# Mutations in an antibody Fv directed at an S1-like domain

A loop tyrosine, surrounded by side chains from both antibody chains, marks the modelled binding site on the target, an S1-like domain-containing protein from Verrucomicrobiales. Nearby strands offer hydrophobic side chains, and charged residues lie around them.

Target sequence: MFDDPPVRTIATIEKPVGPNLYHAALPNGKIVIAHLSKPLLEEQTTFEAGQQVHVELTPYDFDTARIMRLA

Starting Fv: VH: QVQLQESGPGLVKPSETLSLTCTVSGGSTDDVRWSWIRQPPGKGLEWIGYIMDNGRTRYNPSLKSRVTISVDTAKNQFSLNLNSVTAADTAVYYCARRSRWKDKKTREVKIKVVWGQGTPVTVSS VL: DIVMTQSPLSLPVTPGEPASMSCRSSQSHDDDDDYNLLDWYLQKPGQSPQLLIYLTQLRYSGVSDRFSGSGSGTNFTLKISRVEAEDVGVYYCMQSYERTRTFGPGTKVDIK

A model of the two together, with the target as the first chain:
Amino acid sequence: MFDDPPVRTIATIEKPVGPNLYHAALPNGKIVIAHLSKPLLEEQTTFEAGQQVHVELTPYDFDTARIMRLA
Amino acid sequence: QVQLQESGPGLVKPSETLSLTCTVSGGSTDDVRWSWIRQPPGKGLEWIGYIMDNGRTRYNPSLKSRVTISVDTAKNQFSLNLNSVTAADTAVYYCARRSRWKDKKTREVKIKVVWGQGTPVTVSS
Amino acid sequence: DIVMTQSPLSLPVTPGEPASMSCRSSQSHDDDDDYNLLDWYLQKPGQSPQLLIYLTQLRYSGVSDRFSGSGSGTNFTLKISRVEAEDVGVYYCMQSYERTRTFGPGTKVDIK
């Protein structure tokens, strides 16, 4: 179990940057690389620019976030 | 351009503390991970640990009891202290910096990773 | 805790031909956050390591499109479509697991 729980927030999809990867904007304006959670990957889910998604990230990682679901 | 330079003594006696400093020129202090990595002679890379811009650290479990990584933002430096060294700690020590970077021309968000040149450290009587 | 292996440990190559190497993790991660947290580094003779590939498949800025990465979970591959003389060196994979990092032992690429 990790010492710090994941941070959960809503991010806005900006564009795809690779298979199952996106640039997404956090509420503070920072851009992260967001990857599909495993359920979304198995469903072959895709997102479009402007869509809002729930993401998880940790305070130990500033450059990646996990996309959980459409907001 | 961000550049990193390791500095410290090249020879350390067994049981003493190895102290190294990495001086960073350029770059921001936000959204940054500063790391130490080492490479024993003729062997592969071994991750030692990192410190984030928010002060959080993580260390290699095999070294955790002996390692401290810290940052001095006023001097744009980060440091490694490794206590109670033995001959097994002989290695080239690298510092590295990973940051989030936005390319102003393309507006792409990328990472930037810079390594120092490495500094050899020998632990010997 | 995590042991990374790489094969082959030594890879003689001929310029102009393709090359491939693999990296494996001793543990299949049940947490879906880590399925693609793998980097590839190249250490050329006498130099510091340099990042080639991150997140399994993304090429670092300035890295030739001759390099490609793939894989997931416990098995990852780096391919060079056409080897060039400047590709000589030791290739290390590094996987993130539980916020720590572990390097593989390296694949030494050398010209035949």

All structures and binding effects described here are computed estimates, and experiments would be needed to confirm them. Numbering runs sequentially along each chain and follows no antibody scheme. In the starting design, CDR-H2 gathers around target Tyr60, CDR-H3 reaches target Ile31, and CDR-L1 lies against target His35 and Arg66.

## Heavy-chain R58I and light-chain Y35V

Heavy-chain Arg58 forms a salt bridge with target Asp3 and rests on Tyr60. Light-chain Tyr35 contacts target His35 and Leu41 and hydrogen-bonds to the Leu36 backbone. The predicted outcome of R58I with Y35V is a loss of engagement, so the starting design stays. The variant cannot be placed reliably. Valine lacks tyrosine's reach and hydroxyl, but either mutation could be responsible.

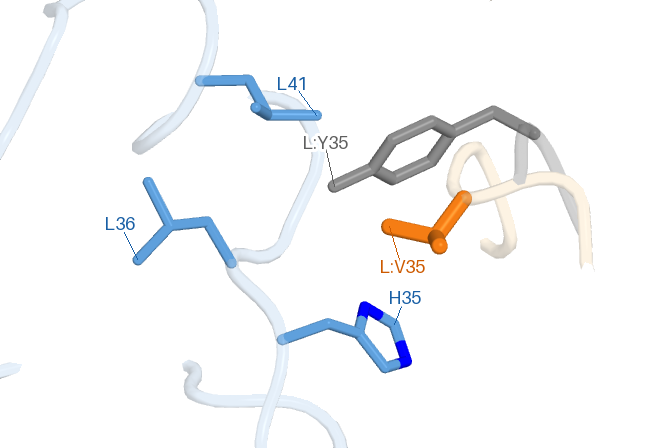
Light-chain Y35V, with the old side chain in gray, the new one in orange, and target His35, Leu36 and Leu41 in blue. Dashes in these pictures mark polar contacts in a single prediction; only those that persist from model to model count as bonds in the text.

## Heavy-chain D31T

Heavy-chain Asp31, in CDR-H1, pairs with target Lys30 and touches Phe62. According to the model, D31T likely has little effect on binding, and it is not kept. Threonine makes no lasting target contact, which suggests that the salt bridge contributes little, as is common for charge pairs exposed to water.

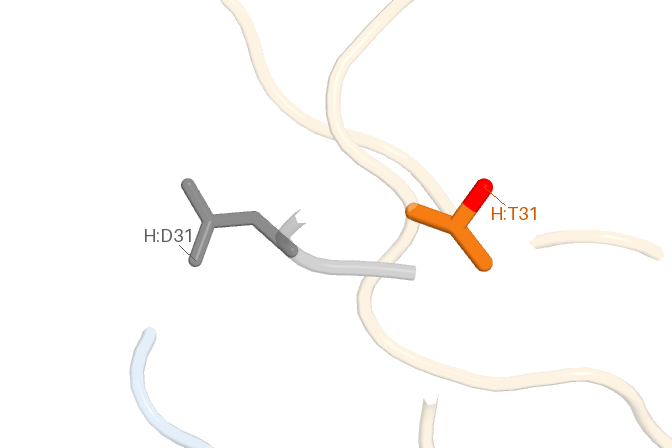
Heavy-chain D31T, with the old binder laid onto the new pose and no target residue near enough to draw.

## Heavy-chain R58I and light-chain N36F

This variant replaces heavy-chain Arg58, the partner of target Asp3 and Tyr60, and light-chain Asn36 in CDR-L1, which only grazes target Leu21 and His35. The pair improves predicted affinity and becomes the best design so far.

The isoleucine lies against target Phe2 and Tyr60, and the phenylalanine covers Leu21 and His35. Added nonpolar burial plausibly outweighs the loss of the salt bridge and of the hydrogen bond from light-chain Tyr35. R58I appears in both this variant and the first, so its partner mutation seems to decide the result, while its own contribution remains unknown.

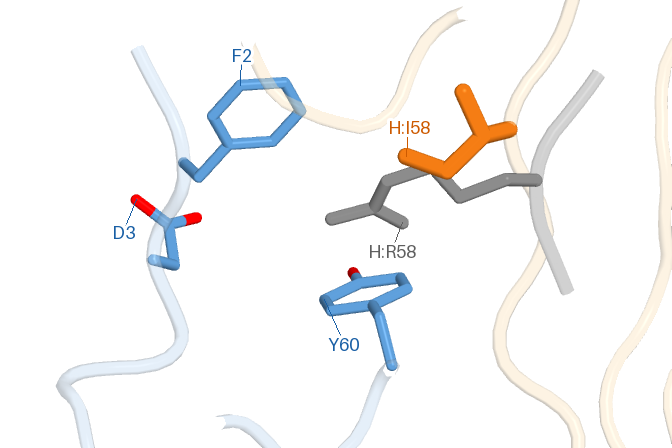
Heavy-chain R58I with target Phe2, Asp3 and Tyr60.

## Heavy-chain Y50V and N54V

In CDR-H2, heavy-chain Tyr50 leans on target Tyr60, and heavy-chain Asn54 hydrogen-bonds to the backbone of target Pro59. What the two valines produce is weaker predicted binding, and both are dropped. No dependable structure emerges. Valine offers neither a ring nor a side-chain hydrogen bond, so either loss may matter.

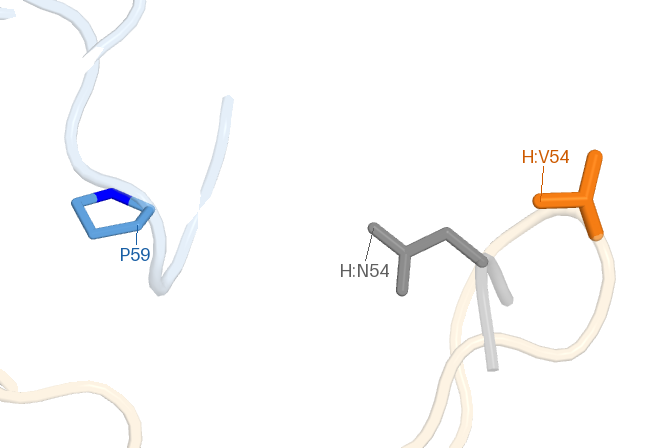
Heavy-chain N54V with target Pro59.

## Light-chain Y54K

Light-chain Tyr54, a framework residue, makes only glancing contact with target Ile33. The likely effect of Y54K is that modelled binding gets much weaker, and tyrosine stays. The binder's position becomes uncertain, and so slight a contact does not explain the loss. The ring may support neighbouring loops, or a charge may be poorly tolerated beside the hydrophobic strand.

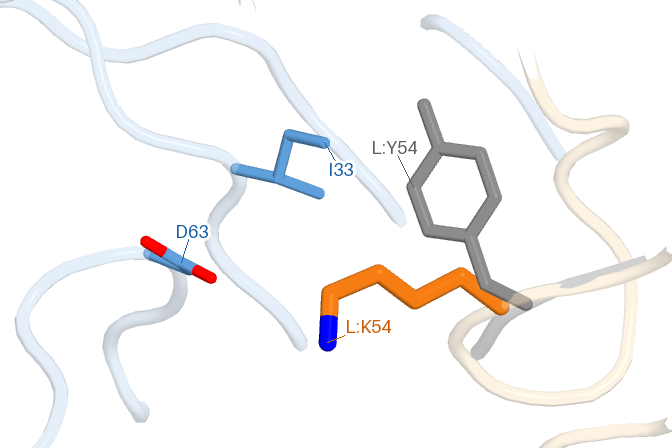
Light-chain Y54K with target Ile33 and Asp63.

## Heavy-chain D31W and R56Y

Heavy-chain Asp31 contacts target Lys30 and Phe62. Heavy-chain Arg56, in CDR-H2, forms a salt bridge with target Asp4 and stretches over Pro59 and Tyr60. The computed outcome of D31W with R56Y is a loss of engagement, and neither is retained. The new contacts cannot be assigned. Since threonine can replace the aspartate, the missing arginine is a reasonable suspect, though tryptophan may simply be too bulky.

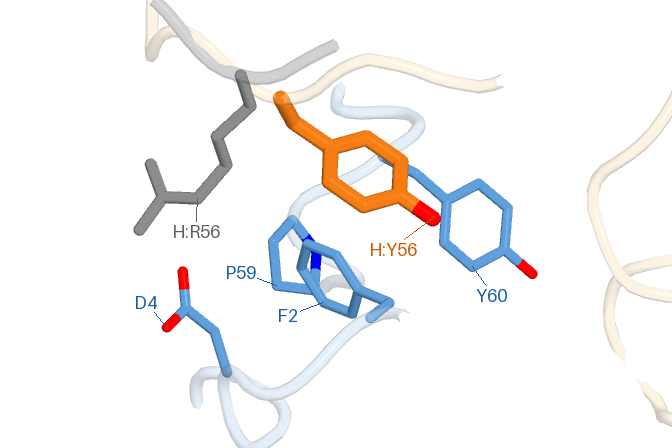
Heavy-chain R56Y with target Phe2, Asp4, Pro59 and Tyr60.

## Light-chain F36Y

Light-chain Phe36 sits against target Leu21 and His35, and F36Y adds a single hydroxyl. By the model's account, this likely diminishes binding, so phenylalanine remains. Tyrosine keeps target His35 but trades Leu21 for Leu41, while heavy-chain Arg98 leaves target Phe62. The polar hydroxyl probably displaces the ring from a favorable hydrophobic position.

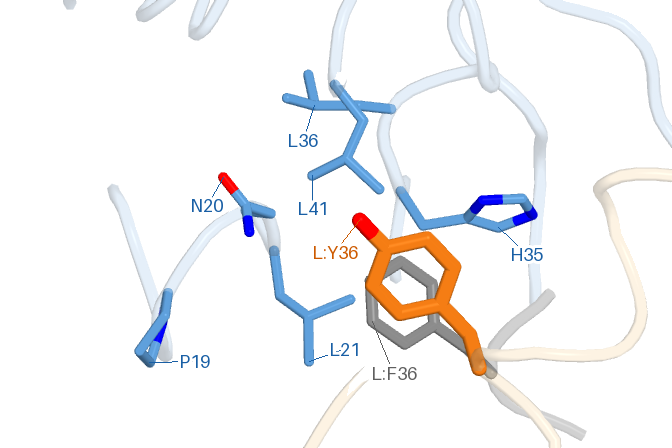
Light-chain F36Y with target Leu21, His35, Leu41 and their neighbours.

## Heavy-chain I58L and light-chain F36M

Heavy-chain Ile58 touches target Phe2 and Tyr60, and light-chain Phe36 touches target Leu21 and His35. Substituting leucine and methionine weakens predicted affinity, and the variant is set aside. Leucine keeps only Tyr60 and methionine only His35, while several contacts shift around target Tyr60. As with F36Y, losing target Leu21 accompanies the decline, which hints that shape matters as well as hydrophobicity, although I58L may contribute.

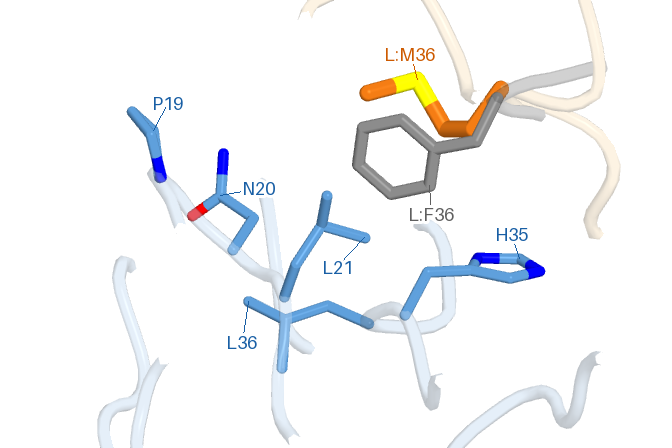
Light-chain F36M with target Leu21, His35 and their neighbours.

## Light-chain D31N and D32E

In CDR-L1, light-chain Asp31 brushes target Arg66. Light-chain Asp32 contacts target Ser37, Lys38 and Arg66 and hydrogen-bonds to the Lys38 backbone. What D31N and D32E produce is tighter modelled binding, and both are carried forward.

The glutamate keeps the hydrogen bond and forms a salt bridge with target Arg66, which the aspartate makes in the starting design but lacks just before this change. The asparagine has no persistent contact, and heavy-chain Ile58 loses target Phe2. The longer acid may reach Arg66 more easily, but the two mutations are not tested separately.

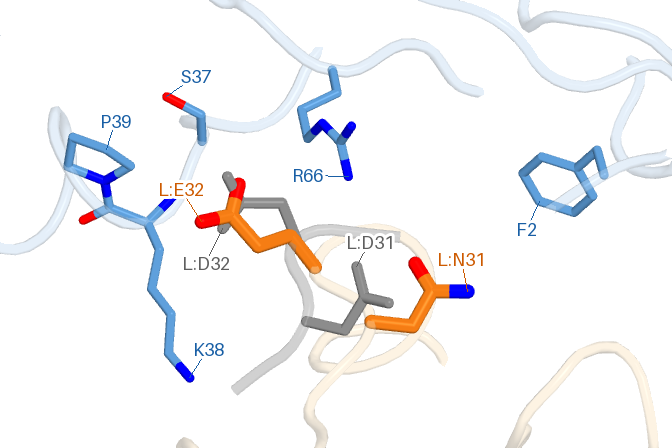
Light-chain D31N and D32E with target Phe2, Ser37, Lys38, Pro39 and Arg66.

## Heavy-chain R56L and light-chain R99M

Heavy-chain Arg56 engages target Asp4, Pro59 and Tyr60, and light-chain Arg99, in CDR-L3, also rests on Tyr60. The predicted outcome of R56L with R99M is a large loss of engagement, so both arginines stay. The model finds no convincing arrangement. Removing two positive charges near the target's acidic N-terminal segment may cost more than nonpolar contact can repay.

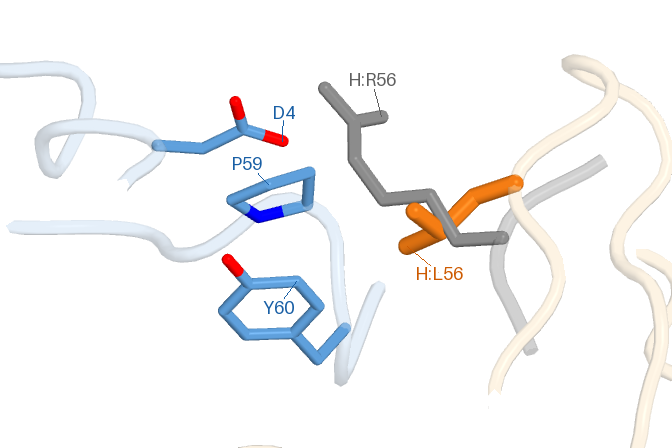
Heavy-chain R56L with target Asp4, Pro59 and Tyr60.

## Heavy-chain R56N and I58F

Heavy-chain Arg56 pairs with target Asp4 and shares the Tyr60 surface with heavy-chain Ile58. The model indicates that R56N with I58F likely diminishes binding sharply, and the variant is discarded. Its contacts are unresolved. Asparagine cannot form the salt bridge, and phenylalanine may crowd Tyr60. All three variants lacking heavy-chain Arg56 fare worse, which implicates it, though each carries a second mutation.

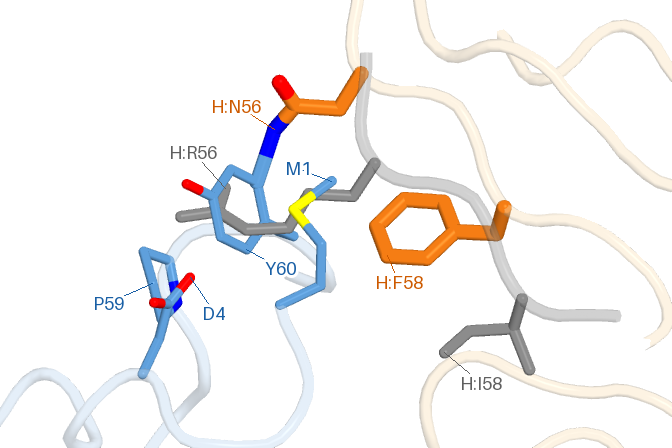
Heavy-chain R56N and I58F with target Met1, Asp4, Pro59 and Tyr60.

## Light-chain D33E and L58R

Light-chain Asp33 forms a salt bridge with target Arg66, and light-chain Leu58, in CDR-L2, lies on target Leu21 and Ile33. D33E with L58R greatly weakens expected affinity and is not adopted. There is no trustworthy structure to inspect. Putting arginine on a hydrophobic patch seems the harsher change, but the longer acid could also disturb CDR-L1.

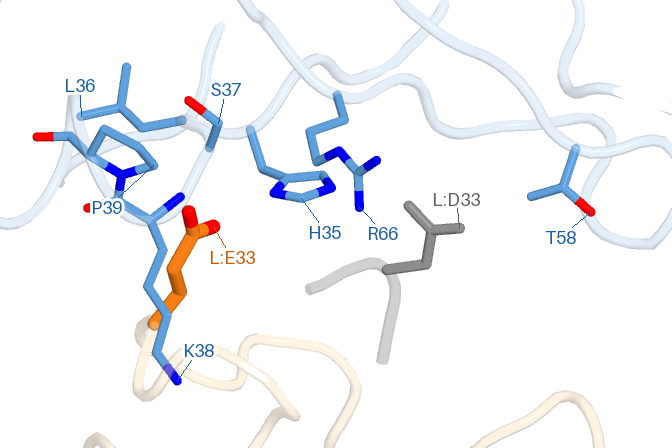
Light-chain D33E, laid onto the earlier design's pose, with target residues including His35, Lys38 and Arg66.

## Heavy-chain R100D and light-chain R99Y

Heavy-chain Arg100, in CDR-H3, hydrogen-bonds to the backbone of target Ile31 and touches Phe62 and the similarly charged Lys30. Light-chain Arg99 contacts target Tyr60. The likely effect of R100D with R99Y is that computed binding gets far weaker, so the best design so far stands.

The variant has no well-defined position on the target. Aspartate would relieve the repulsion from Lys30, but it probably sacrifices the arginine's other contacts and brings negative charge near target Asp63. R99Y may add to the loss.

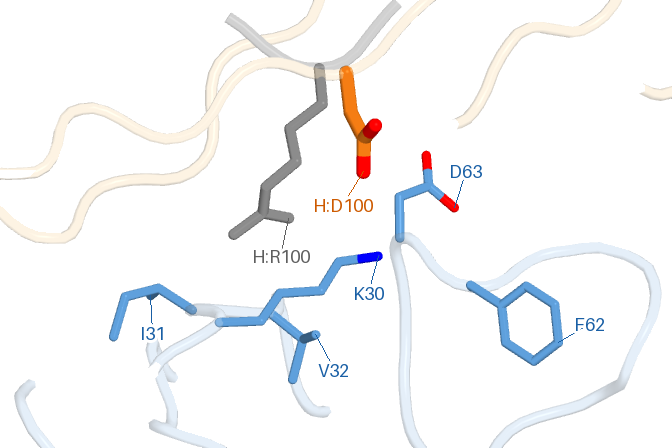
Heavy-chain R100D with target Lys30, Ile31, Val32, Phe62 and Asp63.

## Heavy-chain K102S and light-chain L37K

Heavy-chain Lys102, in CDR-H3, has no stable target contact, and light-chain Leu37, in CDR-L1, scarcely reaches target Asp61. The predicted outcome of K102S with L37K is improved engagement, and both join the best design so far.

The serine touches target Ile31 and hydrogen-bonds to its backbone, while the new lysine forms a salt bridge with target Asp61. Among other shifts, heavy-chain Thr106 gains a backbone hydrogen bond to target Lys15, and heavy-chain Arg98 loses its pairing with target Asp63. Moving a positive charge from near target Lys30 to an acidic loop plausibly helps, though either mutation could dominate.

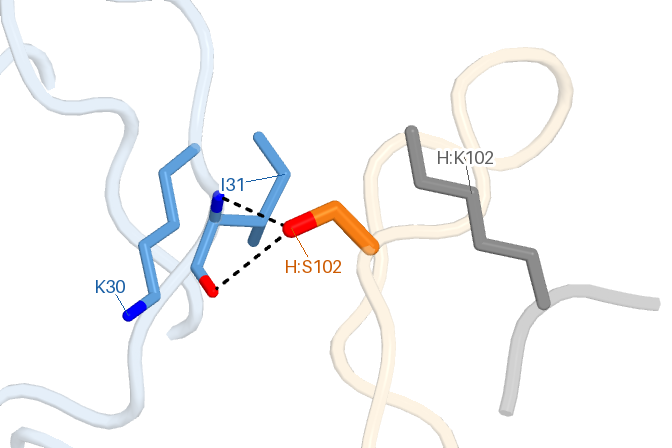
Heavy-chain K102S with target Lys30 and Ile31, the old binder laid onto the new pose.

## Heavy-chain V109A

Heavy-chain Val109, in CDR-H3, makes a backbone hydrogen bond to target His23 and lies along Ile31, Val32 and Ile33. What V109A produces is tighter predicted binding, and it is kept. Alanine preserves all these contacts, so they do not explain the gain. Elsewhere, heavy-chain Met52 regains target Phe62, and heavy-chain Asn54 regains its bond to target Pro59. The smaller side chain may let the Fv settle more comfortably.

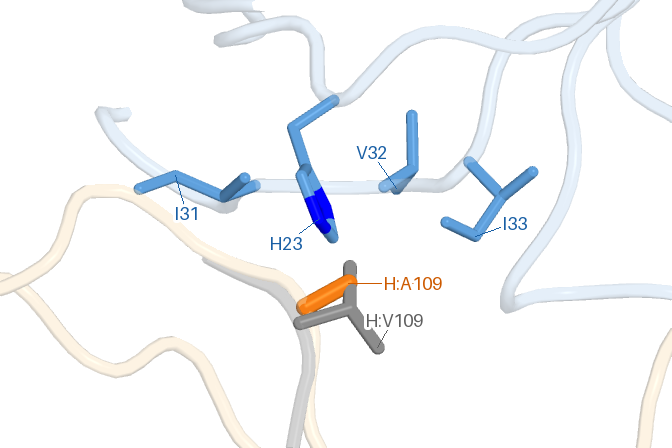
Heavy-chain V109A with target His23, Ile31, Val32 and Ile33.

## Light-chain K37F

Light-chain Lys37 forms a salt bridge with target Asp61. The likely effect of K37F is that modelled binding gets neither clearly stronger nor weaker, so lysine stays. Phenylalanine rests on target His35 and Thr64 instead, and contacts elsewhere are both gained and lost. Packing apparently compensates for the charge pair, or else this position contributes little.

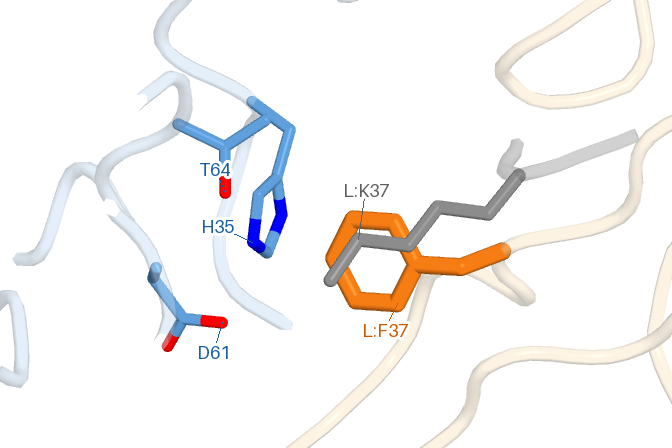
Light-chain K37F with target His35, Asp61 and Thr64.

## The final design and the target's preferences

The best design overall combines heavy-chain R58I, K102S and V109A with light-chain D31N, D32E, N36F and L37K. It is predicted to bind far better than the starting Fv, and its interface is modelled with confidence.

Final Fv: VH: QVQLQESGPGLVKPSETLSLTCTVSGGSTDDVRWSWIRQPPGKGLEWIGYIMDNGRTIYNPSLKSRVTISVDTAKNQFSLNLNSVTAADTAVYYCARRSRWSDKKTREAKIKVVWGQGTPVTVSS VL: DIVMTQSPLSLPVTPGEPASMSCRSSQSHDNEDDYFKLDWYLQKPGQSPQLLIYLTQLRYSGVSDRFSGSGSGTNFTLKISRVEAEDVGVYYCMQSYERTRTFGPGTKVDIK

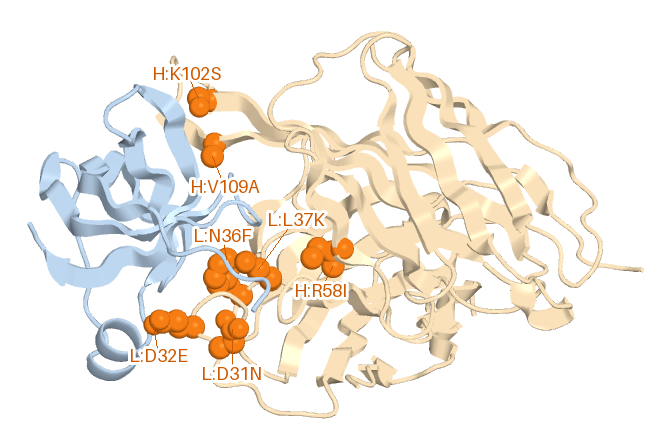
The final complex, with the target in pale blue, the binder in pale orange and the side chains that differ from the start as orange spheres.

Around target Tyr60 and Phe62, the predictions favor nonpolar contact from heavy-chain Met52 and Ile58, flanked by arginines that supply both packing and polar bonds. Heavy-chain Arg56 and light-chain Arg99 pair with target Asp4 and Asp3, and heavy-chain Arg100 bonds to the backbone of target Ile31. Target Leu21 and His35 suit phenylalanine at light-chain position 36, while target Arg66 suits the acids at light-chain positions 32 and 33.

Along the target's Ile31 strand, the favored design has small residues at heavy-chain positions 102 and 109. Heavy-chain position 31 accepts aspartate or threonine, and light-chain position 37 accepts lysine or phenylalanine. The predictions argue against a hydroxyl on light-chain Phe36 and against lysine in place of light-chain Tyr54. Less directly, the paired mutations warn against removing the three arginines, shrinking interface tyrosines to valine, or placing a charge on the patch formed by target Leu21 and Ile33.